Mutating an antibody Fv against a Microbacteriaceae DNA mismatch repair protein

The site on this DNA mismatch repair protein posed a mixed chemical problem. Acidic side chains, which are costly to bury without polar partners, lay beside methionine, proline and phenylalanine, which favor nonpolar cover. An antibody had to accommodate both within one footprint.

Target sequence, possibly a single domain: MTTLAFTGSQAVTRPGLHLVQLHDELWRVTRPSGDVLGYVEQFRVRAGLRFRAKRFIARQRRFVEMGEFWSMDDAVDCFGF

Starting Fv: VH: QVQLQESGPGLVKPSETLSLTCTVSGFSVTSGAMHWVRQAPGKGLEWLGVIVGTRYTYYNTPFTSRLTISVDTSKNQFSLKLSSVTAADTAVYYCARFRLLALAHWGQGTLVTVSS VL: EIVLTQSPDFQSVTPKEKVTITCRASQSVGGALHWYQQKPDQSPKLLIKHANQLESGIPSRFSGSGSGTDFTLTINSLEAEDAATYYCQQNMEEPFTFGQGTKLEIK

Co-folded model of the target and the binder:
Amino acid sequence: MTTLAFTGSQAVTRPGLHLVQLHDELWRVTRPSGDVLGYVEQFRVRAGLRFRAKRFIARQRRFVEMGEFWSMDDAVDCFGF
Amino acid sequence: QVQLQESGPGLVKPSETLSLTCTVSGFSVTSGAMHWVRQAPGKGLEWLGVIVGTRYTYYNTPFTSRLTISVDTSKNQFSLKLSSVTAADTAVYYCARFRLLALAHWGQGTLVTVSS
Amino acid sequence: EIVLTQSPDFQSVTPKEKVTITCRASQSVGGALHWYQQKPDQSPKLLIKHANQLESGIPSRFSGSGSGTDFTLTINSLEAEDAATYYCQQNMEEPFTFGQGTKLEIK
């Protein structure tokens, strides 16, 4: 079992994105204006902690599951790619 | 050590399809966002598009009808196909990895010339 | 589409002097503005991310500032190896765009 530390939280503090923690394992991703871009979930699998990103894609008019990742940084990157 | 390497034919005939592959190492091609950027000789950088994981793609407006970006997870590669090329598509093509909200890792680039 | 306009297009500069390059966006990009260096026959290299965060391994003489629409890249005490073309880039909204580039040459 590999446990991934969320060590990049201060390094990923970004002027263009705010992460608002709603629960222990759930964050809302917003612009500084408050516009909601999507969500990141943390969940445990046998090999450790993973993060799931769901982004609202305006041209598709829906939330799209962007993927599951071993780090919060990779999940958050889905909101600025 | 993160590395990206473009490969493909250096010469493509007009009206044919330009096809390039980016082989990545040091990370999984399905982890995060992978981009293509090009640069015509003597010109600036032009963003072509992105693939996130294996599911989401976005192509720059001029290329939406001609461009396909895809992933081959078994080879840890992602690729670009640009159909119906003209001389205007002559450029150095770069693959790049998006990390921590910027294009942090770039391939060395490969020149593709479109000529008869 | 967000247009990034750099100034100047070209500058011949003396070593050890301070150099300032600007990037103006046609609409706000917040802090989602990044700077890249490209030397002749090389791929771009990330210098500054998020307007003002120096990328690991980049000399401290490079710095960035700004938010919204007006951004600046500064090189304090220019070195000969800094002769290159510099690009700003935004990823606030698709399509992502680059500035037209600023070429620096050494006198």
């Amino acid at each position: 079992m590999t446990t991934l530390a969320f060590t990049g939280s201060q390094a990923v503090t970004r002027p263009g994105l705010h992460l608002v923690q709603l629960h222990d394992e759930l964050w809302r991703v917003t612009r500084p204006s408050g516009d909601v871009l999507g969500y990141v979930e943390q969940f445990r699998v046998r090999a450790g902690l993973r993060f799931r990103a769901k982004r609202f894609i305006a041209r598709q008019r829906r939330f799209v599951e962007m993927g599951e990742f071993w780090s919060m940084d990779d999940a958050v990157d889905c909101f600025g790619f | 050590q993160v590395q990206l390497q473009e490969s493909g034919p250096g010469l493509v005939k007009p009206s044919e399809t330009l096809s390039l592959t980016c082989t990545v190492s040091g990370f999984s091609v399905t982890s995060g966002a992978m981009h293509w950027v090009r640069q015509a000789p003597g010109k600036g950088l032009e963003w072509l598009g992105v693939i996130v994981g294996t599911r989401y793609t976005y192509y720059n407006t001029p290329f939406t009808s001609r461009l396909t970006i895809s992933v081959d997870t078994s080879k840890n590669q992602f690729s670009l196909k640009l159909s119906s090329v003209t001389a205007a598509d002559t450029a150095v093509y770069y693959c790049a990895r998006f990390r921590l909200l910027a294009l942090a890792h770039w391939g060395q680039g490969t020149l593709v010339t479109v000529s008869s | 589409e967000i247009v990034l306009t750099q100034s100047p297009d070209f500058q011949s500069v003396t070593p050890k002097e301070k150099v300032t390059i600007t990037c103006r966006a046609s609409q706000s990009v917040g802090g989602a503005l990044h700077w890249y260096q490209q030397k002749p026959d090389q791929s771009p290299k990330l210098l500054i991310k998020h307007a003002n965060q120096l990328e690991s391994g980049i000399p401290s003489r490079f710095s960035g500032s700004g938010s919204g629409t007006d951004f600046t890249l500064t090189i304090n005490s220019l070195e000969a190896e800094d002769a290159a073309t510099y690009y700003c880039q935004q990823n606030m909204e698709e399509p992502f765009t680059f500035g037209q580039g600023t070429k620096l040459e050494i006198k």

All structures and binding effects here were computed, not measured, and however plausible they remain predictions. Numbering is sequential along each chain, with binder residues marked VH or VL.

At the start, several antibody loops surrounded target Phe81. VH Arg99 paired with target Asp74, and the CDR-H3 backbone hydrogen-bonded to target Asp77. Each mutant was compared with its parent, the best design up to that point.

1. VH F98Y + VL N91G was predicted to bind much more weakly and was dropped. In the parent, VH Phe98 of CDR-H3 lay against target Asp77, Gly80 and Phe81, while VL Asn91 of CDR-L3 hydrogen-bonded to the target Gly80 backbone. The mutant could not be placed reliably. Burying a hydroxyl or removing the amide could each have been responsible.

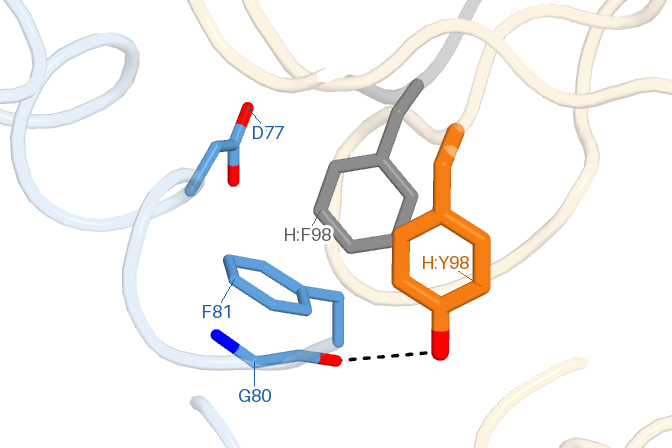
VH F98Y near target Asp77, Gly80 and Phe81, with the old side chain gray, the new one orange and target residues blue. Here and below, any dashes link polar atoms that lie close in one sampled model; some don't hold up in repeat predictions, and the text doesn't count them.

2. With VL E94F, computed binding went up, and this mutant became the parent. The CDR-L3 position touched target Phe81 before and after, but an aromatic ring probably made a better neighbor for it than a carboxylate did. The gain came even though VH Ala33, Val50 and Val52 lost contact with that target residue.

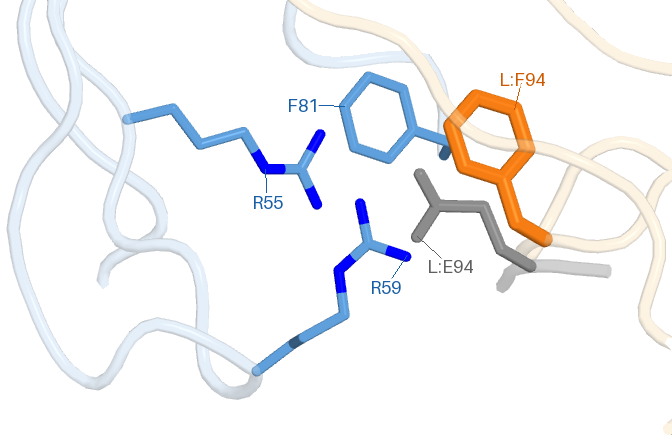
VL E94F with target Arg55, Arg59 and Phe81.

3. VH G32A + VH F98K sent computed binding sharply down, and the parent was kept. VH Gly32 in CDR-H1 had only grazed target Phe69 and Asp74, whereas VH Phe98 rested on target Asp77 and Gly80. No dependable complex emerged. Exchanging a flat ring for a flexible, charged chain was a plausible cause, though the added methyl could also have contributed.

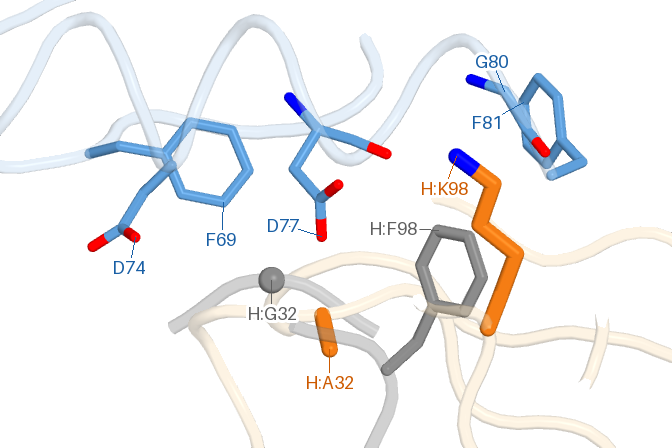
VH F98K and VH G32A with target Phe69, Asp74, Asp77, Gly80 and Phe81.

4. The mutant VH G53I + VL E93V was predicted to bind more weakly and was set aside. VH Gly53 in CDR-H2 had brushed target Met66 and Phe69, and VL Glu93 in CDR-L3 had scarcely reached target Phe81. The new binding geometry was uncertain. Both replacements branch close to the backbone, so either might have crowded or reshaped its loop.

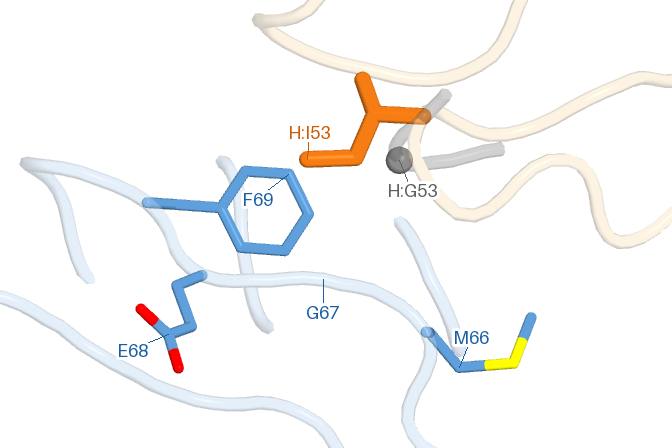
VH G53I beside target Met66, Gly67, Glu68 and Phe69.

5. For VH G53F + VH F98P, computed binding went far down, and neither mutation was retained. The mutant had no trustworthy placement. A large ring may not have fitted where VH Gly53 approached target Met66 and Phe69. Proline, meanwhile, removed the aromatic cover from target Asp77 and Gly80 and would have constrained the CDR-H3 backbone.

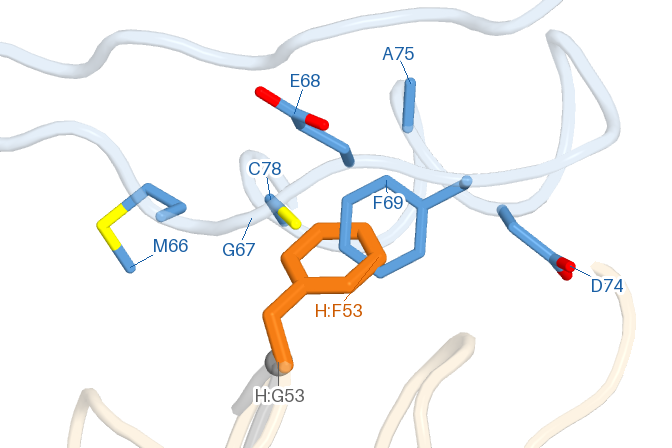
VH G53F laid onto the parent's pose, near target Met66, Phe69, Asp74 and Cys78.

6. VH G32A + VL E93D was predicted to bind far more weakly, leaving the parent unchanged. The original contacts were marginal, VH Gly32 with target Phe69 and Asp74 and VL Glu93 with target Phe81, and did not explain so large a loss. The mutant gave no reliable structure. Glycine may have allowed a loop shape that alanine disfavored.

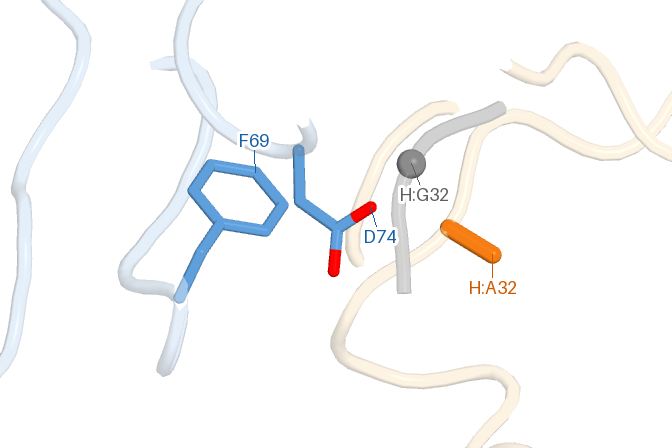
VH G32A next to target Phe69 and Asp74.

7. Combining VH G32L + VH F98L drove computed binding steeply down, and the pair was discarded. Its orientation on the target was unresolved. Leucine kept VH position 98 nonpolar but lacked the flat face that had covered target Asp77 and Gly80. At VH position 32, it added bulk close to target Phe69 and Asp74. The effects could not be separated.

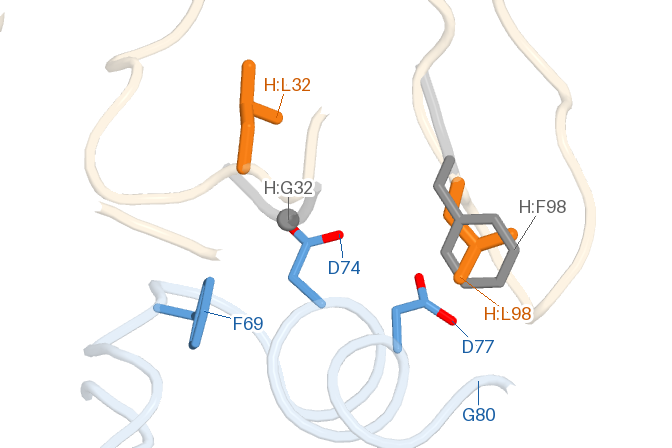
VH F98L and VH G32L with target Phe69, Asp74, Asp77 and Gly80.

8. VH F98K alone was predicted to bind much more weakly and was not kept. Replacing the ring over target Asp77 and Gly80 was thus enough to leave the complex poorly defined. Although lysine might seem a natural partner for aspartate, this spot apparently called for close packing, and stripping water from a charged amine would have been costly.

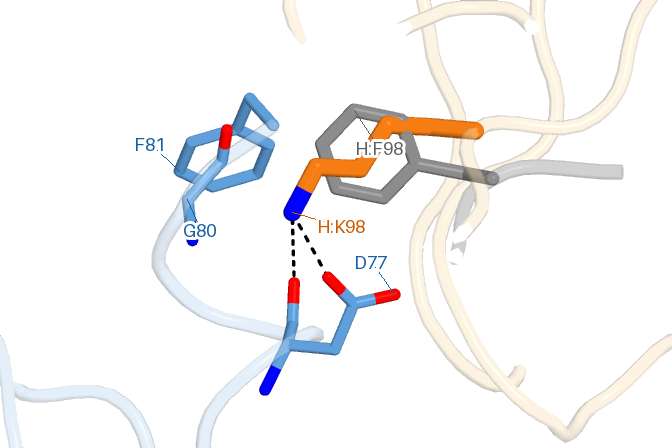
VH F98K beside target Asp77, Gly80 and Phe81.

9. With VH F98R + VL H50R, computed binding again went far down, and the parent stood. Arginines replaced the ring on target Asp77 and Gly80 and the CDR-L2 histidine lying against target Pro15. No convincing arrangement resulted. This agreed with poor tolerance of positive charge at VH position 98, but left the VL mutation's share unknown.

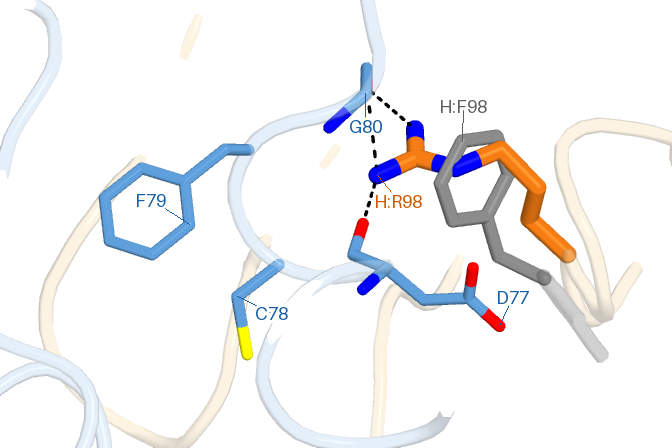
VH F98R with target Asp77, Cys78, Phe79 and Gly80.

10. VH S31Q was predicted to bind more tightly and was carried forward. Serine at this CDR-H1 position had hydrogen-bonded to target Asp74. Glutamine instead bonded to the backbone of target Glu68 and Trp70 and lay against target Phe69 and Trp70. Its greater reach seemed to let it satisfy backbone polar groups while also covering aromatic surface.

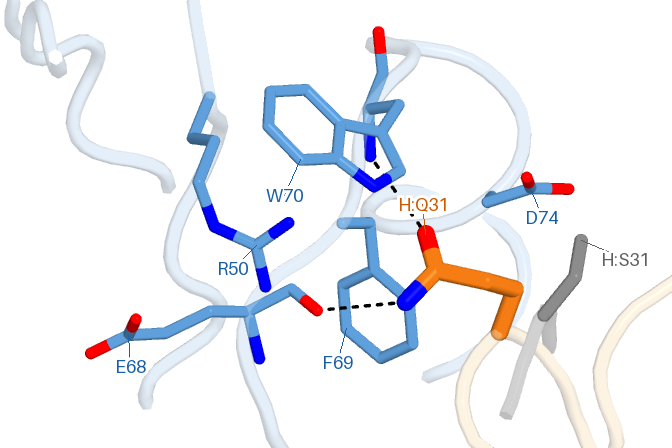
VH S31Q among target Glu68, Phe69, Trp70 and Asp74.

11. The triple mutant VH Y56I + VH Y58I + VH L101N was predicted to bind far more weakly and was dropped. In CDR-H2, VH Tyr56 had covered target Ile57, Met66 and Phe81, while VH Tyr58 only skimmed target Arg59. VH Leu101 in CDR-H3 had contacted target Pro15 and Leu17, its backbone bonding to target Asp77. The mutant's placement was uncertain, but lost nonpolar cover in either loop was a reasonable explanation.

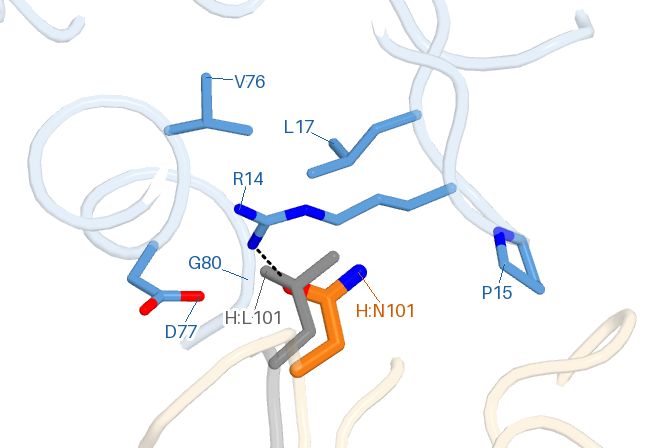
VH L101N near target Arg14, Pro15, Leu17, Val76 and Asp77.

12. When VH F98K was repeated on the parent carrying VH Gln31, computed binding went down heavily, and the mutation was again rejected. Without the phenyl ring against target Asp77 and Gly80, no reliable complex was obtained. The new CDR-H1 contacts evidently could not compensate.

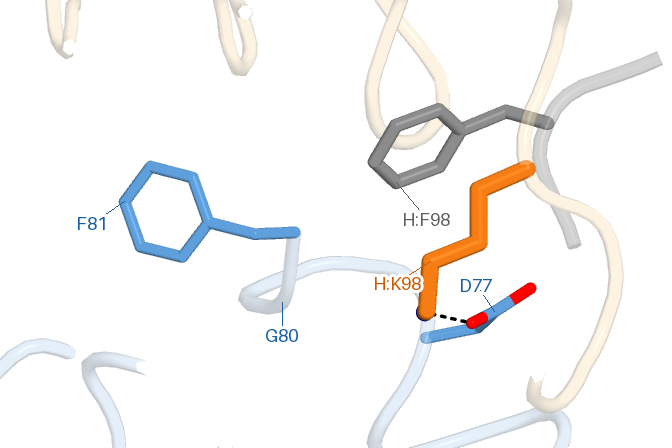
VH F98K with target Asp77, Gly80 and Phe81.

13. VH Q31L was predicted to bind much more weakly, so glutamine stayed. The mutant could not be positioned with confidence. Leucine is similar in size and could in principle have covered target Phe69 and Trp70, but its side chain could not hydrogen-bond to the backbone of target Glu68 and Trp70. This suggested that the amide mattered more than bulk alone.

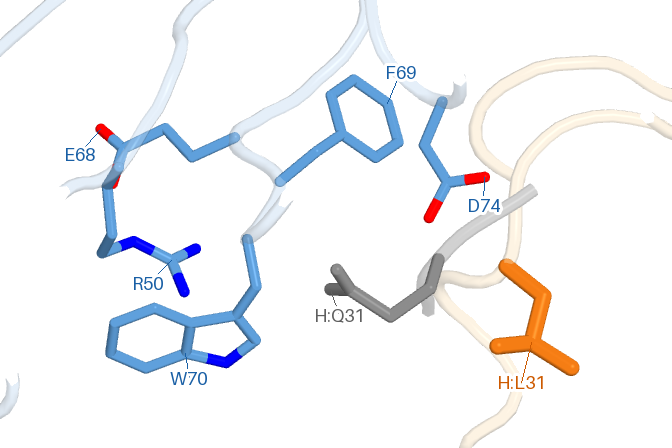
VH Q31L among target Glu68, Phe69, Trp70 and Asp74.

14. With VH R99K + VL M92Y, computed binding went up, and both entered the parent. In CDR-H3, VH Arg99 had formed salt bridges with target Asp74 and Asp77, and lysine kept only the one to Asp74. In CDR-L3, VL Tyr92 preserved methionine's packing and backbone hydrogen bond with target Arg31. These contacts did not explain the gain. Tyrosine's ring may have suited the target arginine, but neither mutation was tested alone.

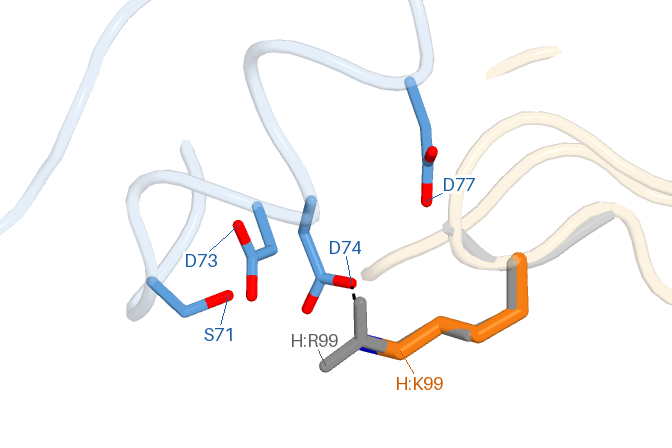
VH R99K with target Ser71, Asp73, Asp74 and Asp77.

15. VL E93D by itself was predicted to bind more weakly and was not adopted. Glutamate had just reached target Phe81, and the shorter aspartate made no persistent target contact, although VH Val52 regained its contact with that ring. Since the charge was unchanged, side-chain length or an effect on CDR-L3 shape seemed the likelier cause.

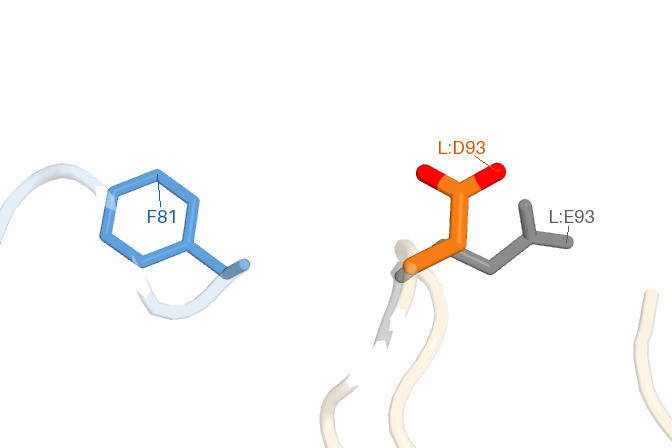
VL E93D near target Phe81.

16. VH A33V + VH V52F + VH L100N was predicted to bind more tightly and became the parent. VH Val33 in CDR-H1 reached target Asp77, where alanine had lacked a stable contact. VH Phe52 in CDR-H2 kept valine's contact with target Met66 and extended to Cys78 and Phe81. VH Asn100 in CDR-H3 gave up packing against target Asp73 but retained the backbone bond to Asp77. Fuller packing plausibly outweighed losses elsewhere: VL Asn91 no longer bonded to target Gly80, and VL Phe96 left target Phe81. No single mutation could be credited.

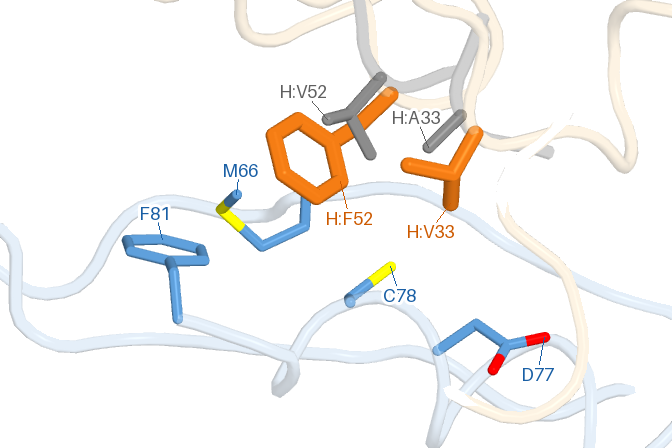
VH V52F and VH A33V with target Met66, Asp77, Cys78 and Phe81.

17. For VL H50L + VL E93M, computed binding went down, and the parent was retained. VL Leu50 kept histidine's contact with target Pro15 and added Gly16, while VL Met93, like glutamate, only grazed target Phe81. VL Gln53 also reached target Pro15, and VL Asn91 and VL Phe96 recovered their contacts with target Gly80 and Phe81, respectively. These additions offered no explanation for the decline.

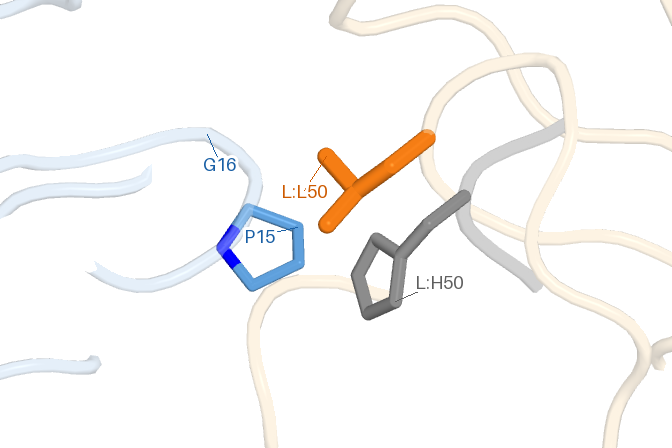
VL H50L beside target Pro15 and Gly16.

18. VH G53A + VH T54S was predicted to bind more tightly, and both mutations were kept. Neither CDR-H2 position had held a steady contact in the parent. Now both formed backbone-to-backbone hydrogen bonds with target Met66. VH Ala53 also touched target Phe69, while VH Ser54 bonded to the backbone of target Glu65 and Met66 and rested against Met66. Elsewhere, VH Leu101 gained target Val76, and VH Arg55 lost its salt bridge to target Glu65. Together, the small side chains probably let the loop settle along the target strand, which isoleucine or phenylalanine at VH position 53 may have obstructed.

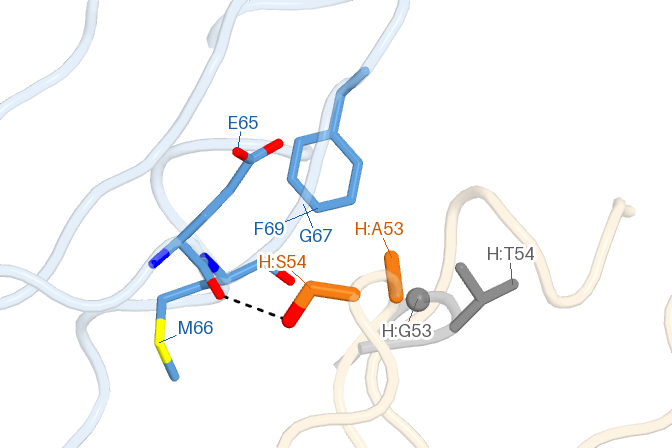
VH T54S and VH G53A along target Glu65, Met66, Gly67 and Phe69.

Mutant 18 was the best design overall. It was predicted to bind far more tightly than the starting Fv, with a confidently modelled interface. It carried VH S31Q + A33V + V52F + G53A + T54S + R99K + L100N and VL M92Y + E94F.

Final Fv: VH: QVQLQESGPGLVKPSETLSLTCTVSGFSVTQGVMHWVRQAPGKGLEWLGVIFASRYTYYNTPFTSRLTISVDTSKNQFSLKLSSVTAADTAVYYCARFKNLALAHWGQGTLVTVSS VL: EIVLTQSPDFQSVTPKEKVTITCRASQSVGGALHWYQQKPDQSPKLLIKHANQLESGIPSRFSGSGSGTDFTLTINSLEAEDAATYYCQQNYEFPFTFGQGTKLEIK

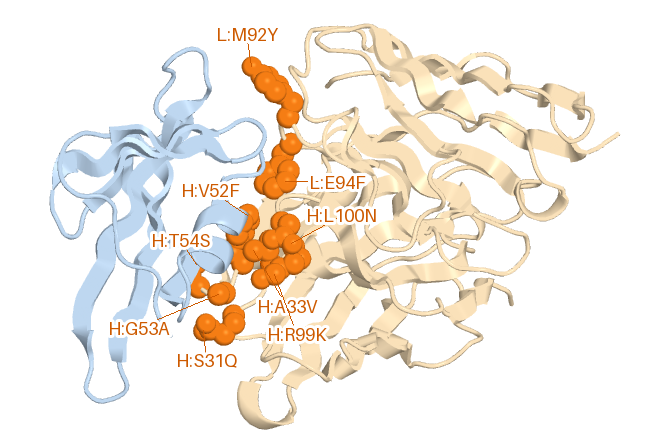
The whole final complex, with the target pale blue, the binder pale orange and side chains that differ from the start as orange spheres.

The predictions favored a binder that combined aromatic packing with hydrogen bonds to the target's backbone. Single mutations gave the clearest support for three choices: phenylalanine at VH 98 over target Asp77 and Gly80, glutamine at VH 31 reaching the backbone of target Glu68 and Trp70, and phenylalanine at VL 94 against target Phe81.

Evidence from combined mutations was less specific. It favored an aromatic at VH 52 and tyrosine at VH 56 around target Met66, small residues at VH 53 and 54 along that strand, and valine at VH 33 against target Asp77. In CDR-H3, the preferred design had a cation at VH 99 for target Asp74, backbone bonds from VH 100 and 101 to target Asp77, and leucine at VH 101 over target Pro15, Leu17 and Val76. VL Tyr92 met target Arg31, and VL His50 met target Pro15.

The changes to avoid, by these predictions, were lysine at VH 98, leucine at VH 31 and aspartate at VL 93. More broadly, every mutant that replaced VH Phe98, VH Gly32 or VL Glu93, or put a bulky residue at VH 53, had weaker computed binding, although most of them also carried another mutation.